# Shaping a minibinder for RacP

The target is the RacP protein, or possibly one domain of it: MPRRREARPLAEHYGDLVRVALMEARPAGLHTYQLMTATRLTRSQIGRGIRHVRDVVAAEDLTPITWTRRDGFMFSDDPADWIEYDKRQFRQILGRLTRVITGTLDPHLARYPDDEWAQLATAQLTGVRATLAQLSK

The starting binder has 73 residues: MVTLTEEQFNEIFDILLEQYGFDLDVDFDTPDELINFVMRNVKDFSSETVDALKKYFKEIGLTDYSEKLSELF

Structure prediction before any mutation:
């Protein structure tokens, strides 16, 4: 997919500006509007920069970027902050998965209970749901 | 057609960030784009997200949008 390809020059540039601003703000985070002020980038450019940091820089620097409504975007060194962010992501994935199961697979099996593909998908995705629920506690 | 202050735009954007995290793969340059995204995707939101959006729309005087969220959710 084009947006998951190698960093483009503009995305890398925006990401570098965002990275510097977040590093300088540590241990505090920065909200999007604060990043806009610090970098002179627009909101759209900040979004591109943040995605570059998440997709490229965090893996290179081994420092995950997190976000909360309270603190904004942040380079925390505390694994507890990373775990809390991951748990929120797992809860969001769990919700999305649940809607696929209840909205399509359940009605599918109600009409065609012997459909082997739907049986398999439901059985497997029920296990994934249980795992996400356990990890997001 | 819709106008939002920067603070209002930021608050709505942050509610969407809480819902989607970094998986929000849409740039929003105008209030119309942001509101259209909200209205098109209401059925995908958690109830917590819908409640936060409805509450905030009421707080800033956009009661019609709050009612529309109730209709679409």
């Amino acid at each position: 997919m084009p947006r998951r390809r190698e960093a483009r020059p503009l995305a890398e540039h925006y990401g570098d500006l965002v990275r510097v601003a977040l590093m300088e703000a540590r241990p505090a985070g920065l909200h999007t509007y604060q990043l806009m002020t610090a970098t002179r980038l627009t909101r759209s450019q900040i979004g591109r920069g943040i995605r570059h940091v998440r997709d490229v820089v965090a893996a290179e620097d081994l420092t995950p970027i997190t976000w909360t409504r309270r603190d904004g975007f942040m380079f925390s060194d505390d694994p507890a902050d990373w775990i809390e962010y991951d748990k929120r992501q797992f809860r969001q994935i769990l919700g999305r998965l649940t809607r696929v199961i209840t909205g399509t697979l359940d009605p599918h099996l109600a009409r065609y209970p012997d459909d082997e593909w739907a049986q398999l998908a439901t059985a497997q995705l029920t296990g994934v749901r249980a795992t996400l629920a356990q990890l997001s506690k | 057609m819709v106008t939002l202050t920067e603070e209002q735009f930021n608050e709505i954007f942050d509610i969407l960030l809480e819902q989607y995290g970094f998986d929000l793969d849409v740039d929003f340059d105008t209030p119309d784009e942001l509101i259209n995204f909200v209205m098109r995707n209401v059925k995908d939101f958690s109830s917590e997200t819908v409640d936060a959006l409805k509450k905030y729309f009421k707080e800033i005087g956009l009661t019609d949008y709050s009612e529309k969220l109730s209709e679409l959710f």

The site on RacP combines aromatic side chains (Y33 on a helix, W67 and F73 on strands) with many arginines, including R43, R51, R54, R69 and R99. The binder meets it mainly through helix 1 and the following loop.

All structures and outcomes here are computed predictions, untested by experiment. Each mutant carries one or more swaps in the binder and is compared with the working design, the best one so far.

## Helix 1 and the following loop

What does D14V+L17V do in helix 1?

Result: The mutant is a much poorer predicted binder, with no reliable pose. Both original residues rest against the target's W67, and L17 also meets F73. Valine is short and disfavors helices, so lost reach or helix stability may be responsible.

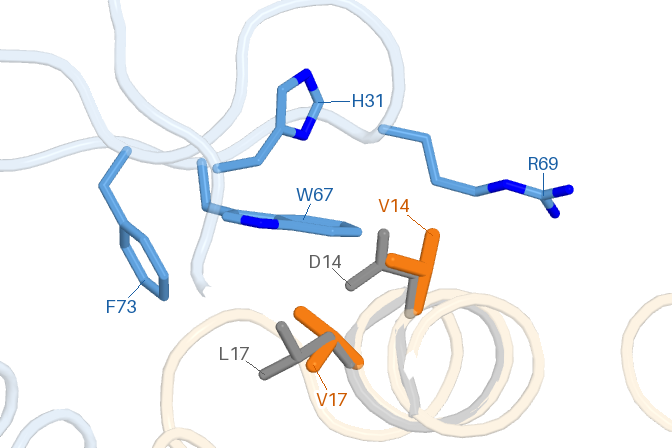
D14V+L17V laid onto the earlier pose near target W67 and F73, with old side chains gray, new ones orange and target residues blue. Throughout, dashed lines are the polar contacts of just the one model drawn; the text counts only contacts that most of the models share.

How does F13Q+D23Q compare?

Result: Predicted binding is about the same, and the working design stays. Both original residues only graze the target. Q13 in helix 1 adds a hydrogen bond to target R43, while Q23 in the loop remains peripheral. New polar contacts elsewhere bring no net gain.

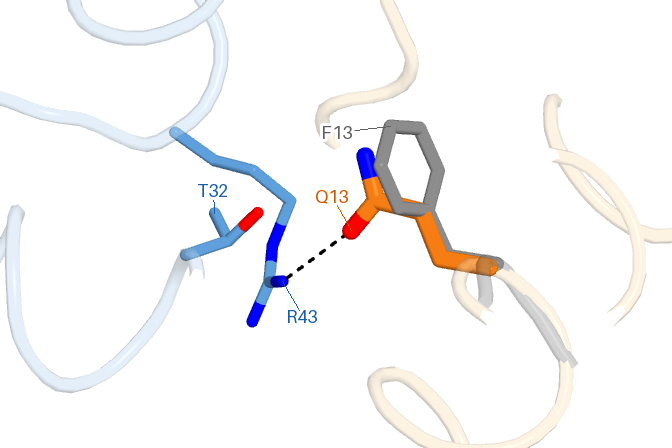
F13Q beside target T32 and R43.

What follows from Q19V+D29E?

Result: This is a poorer predicted binder that cannot be placed with confidence. Valine cannot replace the side-chain hydrogen bonding of Q19, whose partner is the target's Q92. Loop residue D29 only skims target S44, but neither swap is tried alone.

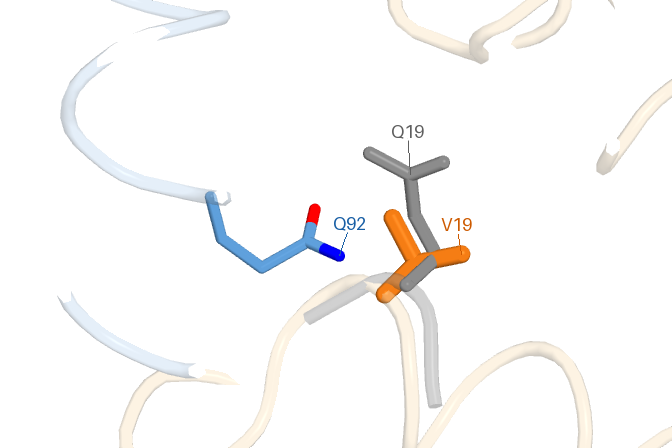
Q19V laid onto the earlier pose near target Q92.

What happens with E11K in helix 1?

Result: It gives a poorer predicted binder with an uncertain pose. E11 forms a salt bridge with target R69, and lysine probably turns that attraction into repulsion.

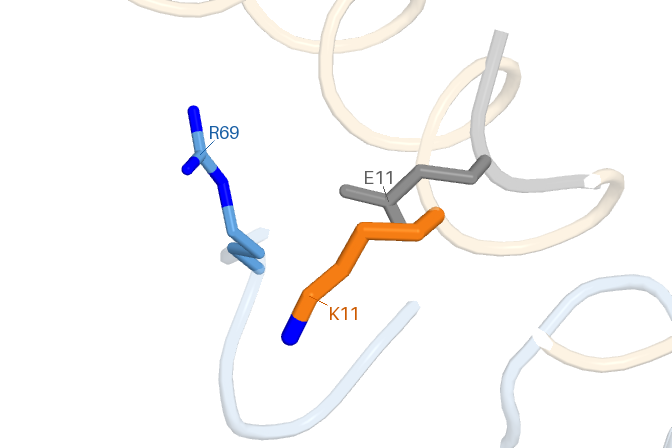
E11K beside target R69.

## Helices 1 and 2 and the loop between them

How does D27I+K43S fare?

Result: The pair makes a poorer predicted binder, without a dependable pose. Loop residue D27 hydrogen-bonds to target S44 and pairs with target R51, and isoleucine can do neither. K43 in helix 2 only brushes target R99, though its swap may also matter.

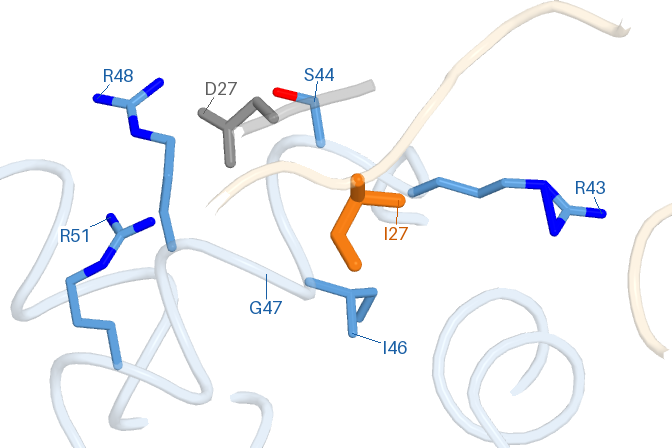
D27I near target R43, S44 and R51.

What is the effect of F9I+L17G in helix 1?

Result: The mutant is a poorer predicted binder, and its placement is unresolved. F9 lies against target R43, and L17 against target W67 and F73. Both swaps shrink these contact surfaces, and glycine may also loosen the helix.

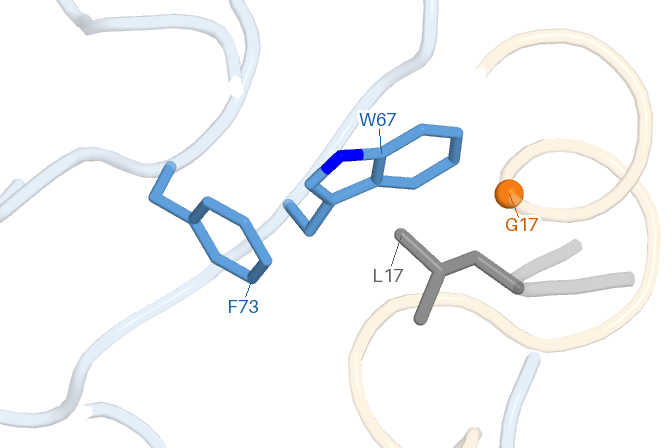
L17G beside target W67 and F73.

What about N10D+D44L?

Result: It is a poorer predicted binder with no trustworthy pose. N10 touches target Y33 and hydrogen-bonds to target R43, while D44 in helix 2 has a backbone hydrogen bond to target R99. Either swap could disturb these contacts.

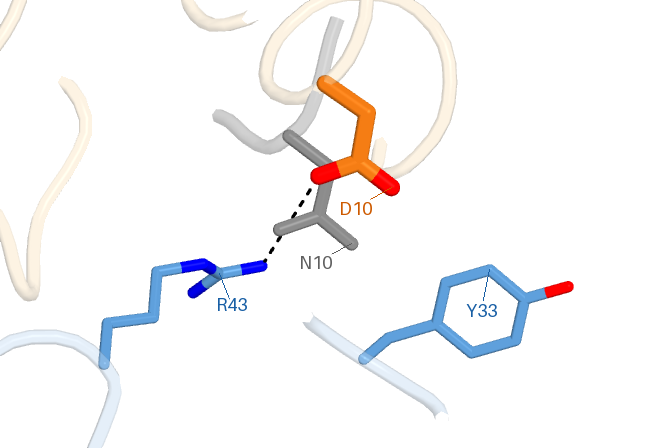
N10D near target Y33 and R43.

How does the loop respond to D27K?

Result: A poorer predicted binder emerges, its pose uncertain. Lysine puts a positive charge where aspartate engages the target's S44 and R51. Together with the isoleucine mutant, this suggests that position 27 suits an acid.

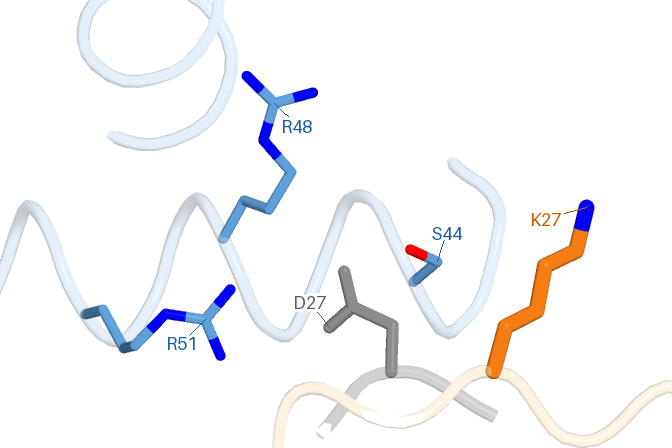
D27K near target S44, R48 and R51.

What does K43D do in helix 2?

Result: This mutant is a poorer predicted binder and lacks a reliable pose. The binder's K43 hardly reaches target R99, so the contacts do not explain the loss.

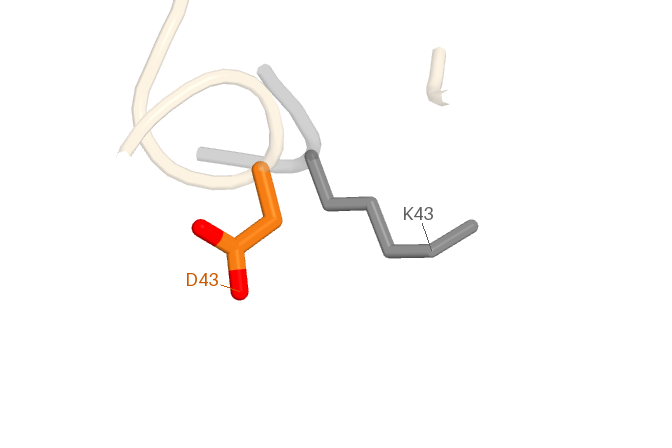
K43D, with no target residue close enough to draw.

## Helices 1 and 3

How does F13W+E48D compare?

Result: It is a better predicted binder and becomes the working design. Where F13 only grazes target T32 and R43, the larger W13 lies against both and hydrogen-bonds to T32. Position 48 in helix 3 has no lasting contact before or after. Tryptophan offers a plausible explanation, but the two effects are not separated.

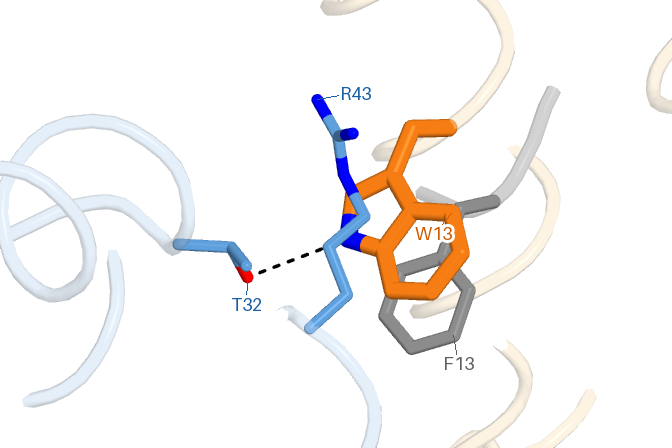
F13W beside target T32 and R43.

What follows from E18V in helix 1?

Result: The mutant is a better predicted binder, and the swap is kept. E18 touches target W67 and forms a salt bridge with R69; valine meets both W67 and F73, which may favor a nonpolar partner.

The pose also shifts. The binder's E11 leaves target R69 for H31, and its D14 gains a hydrogen bond to the backbone of target T32. Meanwhile, binder W13 loses its bond to T32, and binder L17 leaves W67.

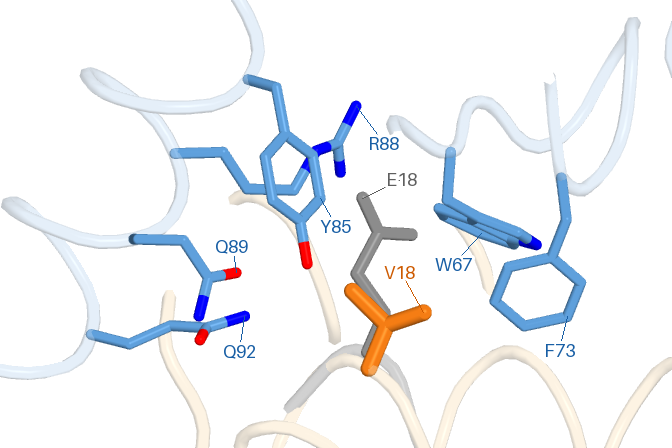
E18V near target W67, F73 and R88, with the old binder laid onto the new pose.

## Around the target's helices

What happens with D23Y in the loop?

Result: It yields a much poorer predicted binder. In the working design, D23 now forms salt bridges with target R51 and R54. Tyrosine leans on R51 and hydrogen-bonds to target D55, apparently a poor exchange for two charge pairs.

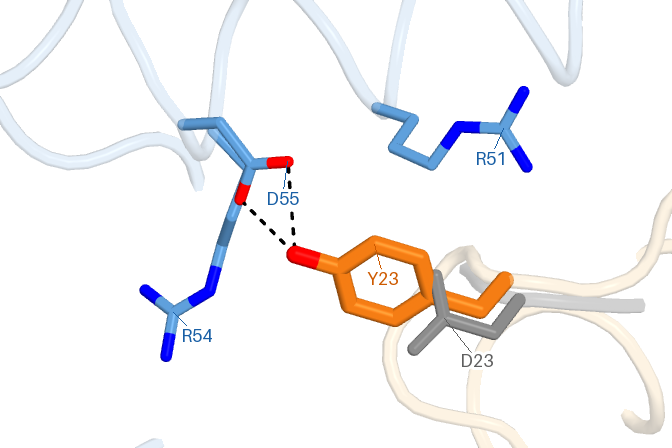
D23Y near target R51, R54 and D55.

How does N10D fare alone?

Result: This is a much poorer predicted binder. D10 keeps the contact with target Y33 and turns the hydrogen bond to target R43 into a salt bridge. However, the binder's E11, V18 and D23 lose contacts with the target's H31, F73 and R51, respectively. The new charge pair may come at the expense of the wider fit.

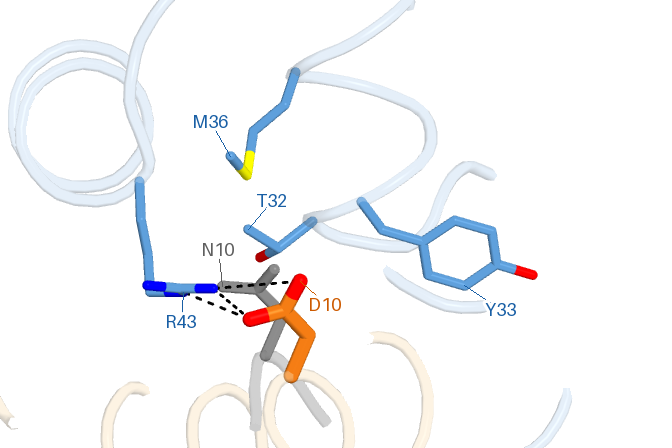
N10D near target T32, Y33, M36 and R43.

What is the effect of D44Y in helix 2?

Result: Predicted binding is essentially unchanged, and D44 stays. Its salt bridge and backbone hydrogen bond to target R99 give way to tyrosine resting against that arginine, which seems to serve about as well.

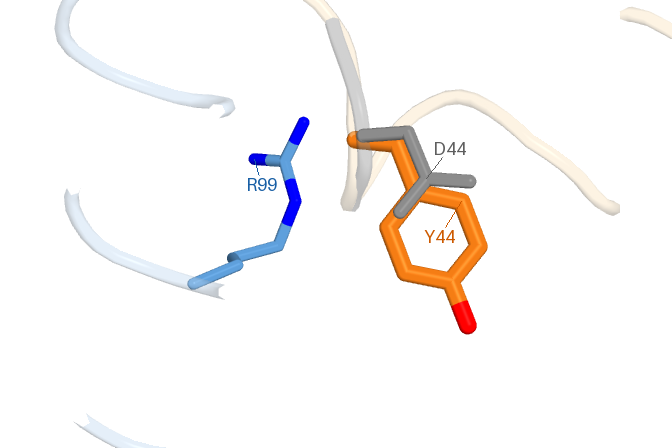
D44Y beside target R99.

How does the loop respond to F22W+D23N?

Result: The pair gives a poorer predicted binder. Like F22, W22 contacts target I50, R54 and F73, and it also reaches I65 and Y85. Neutral N23 gives up the salt bridges to target R51 and R54. That echoes D23Y, although the larger ring could contribute too.

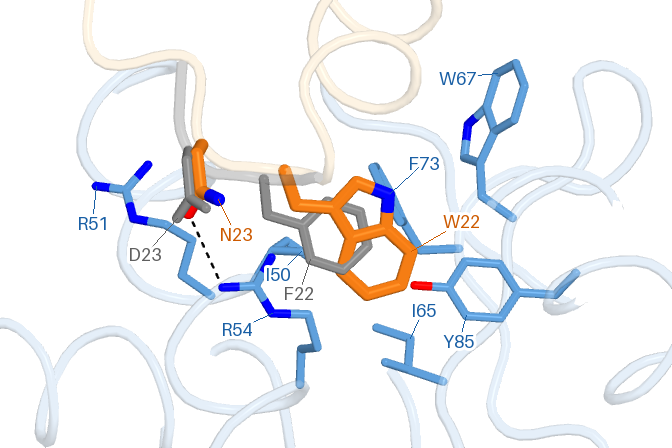
F22W+D23N among target I50, R51, R54 and F73.

## Around the target's strands and loops

What does A52D do in helix 3?

Result: It makes a better predicted binder and is carried forward. Alanine scarcely reaches target R69, whereas aspartate forms salt bridges with both R69 and R88. An acid seems well placed between these target arginines. The binder's V18 also gains contact with R88.

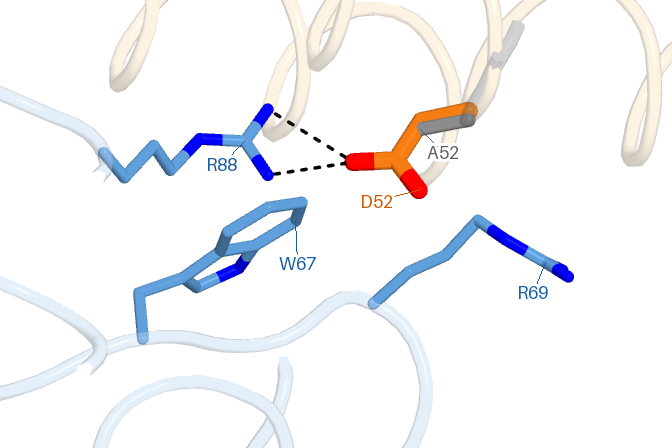
A52D near target W67, R69 and R88.

How does E11M+L17F compare?

Result: The mutant is a better predicted binder, and both swaps join the working design. M11 gives up glutamate's hydrogen bond to target H31 and its contact with Y33, lying along H31 and R69 instead. F17 settles against target G47, I50 and F73, which L17 only brushes. Fuller packing may explain the gain, but neither swap is isolated.

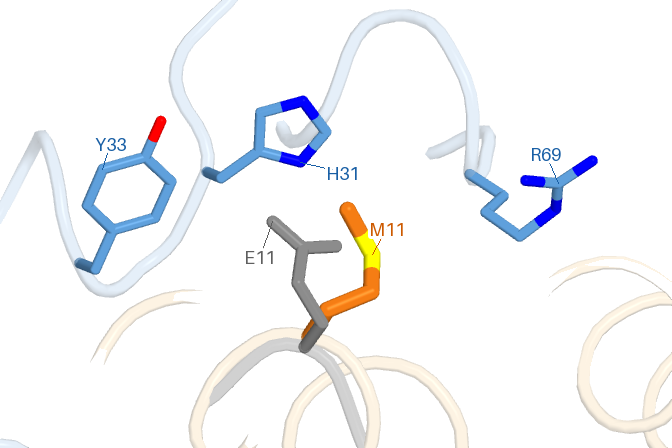
E11M near target H31, Y33 and R69.

What follows from D14Y+F28D?

Result: It is a much poorer predicted binder. Y14 reaches target R43 and F73 but loses aspartate's hydrogen bonds to target T32 and its contact with W67. The binder's N10, M11 and V18 each lose a partner, suggesting that helix 1 is displaced. Loop residue F28 only skims target R43 and D28 holds no contact, though this swap might affect the binder's own fold.

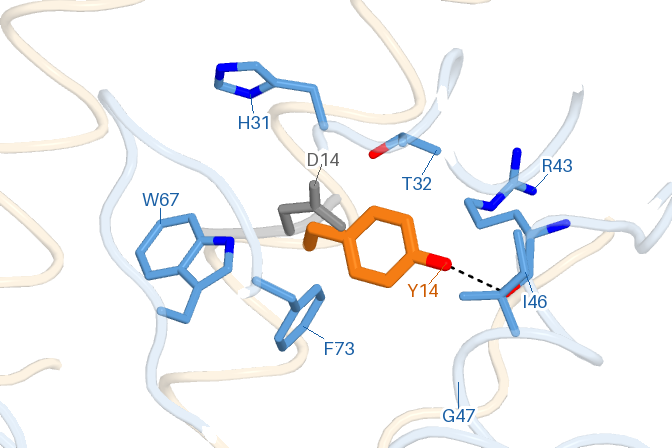
D14Y near target T32, R43, W67 and F73.

## The whole interface

The best design carries E11M+F13W+L17F+E18V+E48D+A52D. It is a much better predicted binder than the start, with a confidently modelled interface.

Its sequence is: MVTLTEEQFNMIWDILFVQYGFDLDVDFDTPDELINFVMRNVKDFSSDTVDDLKKYFKEIGLTDYSEKLSELF

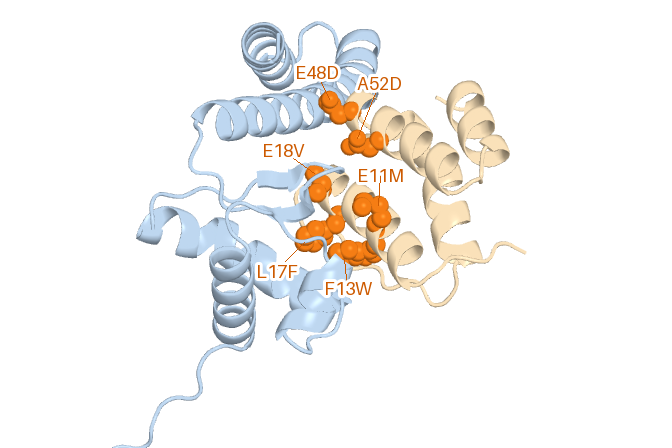
The final complex, with the target pale blue, the binder pale orange and side chains that differ from the start as orange spheres.

The predictions favor a nonpolar center, with the binder's F17, V18 and F22 together covering the target's I50, W67 and F73. Alongside, binder W13 meets target R43, and binder M11 meets target H31 and R69, although W13, M11 and F17 each arrive with a second swap. Small polar side chains suit binder positions 10 and 14: asparagine for target Y33 and R43, and aspartate for target T32.

Around this center, the predictions favor acids facing arginines. The binder's D52 bridges target R69 and R88, while its D27 and D48 finish paired with target R43 and R91. Aspartate also appears preferable at binder position 23 once the pose shifts, although its salt bridges are not among the final contacts. Position 44 accepts aspartate or tyrosine.

The predictions argue against lysine at binder positions 11 and 27 and, less certainly, against shrinking residue 17 or replacing D14 with valine or tyrosine. They also discourage adding acids indiscriminately: even against this arginine-rich site, N10D and K43D each give a poorer predicted binder.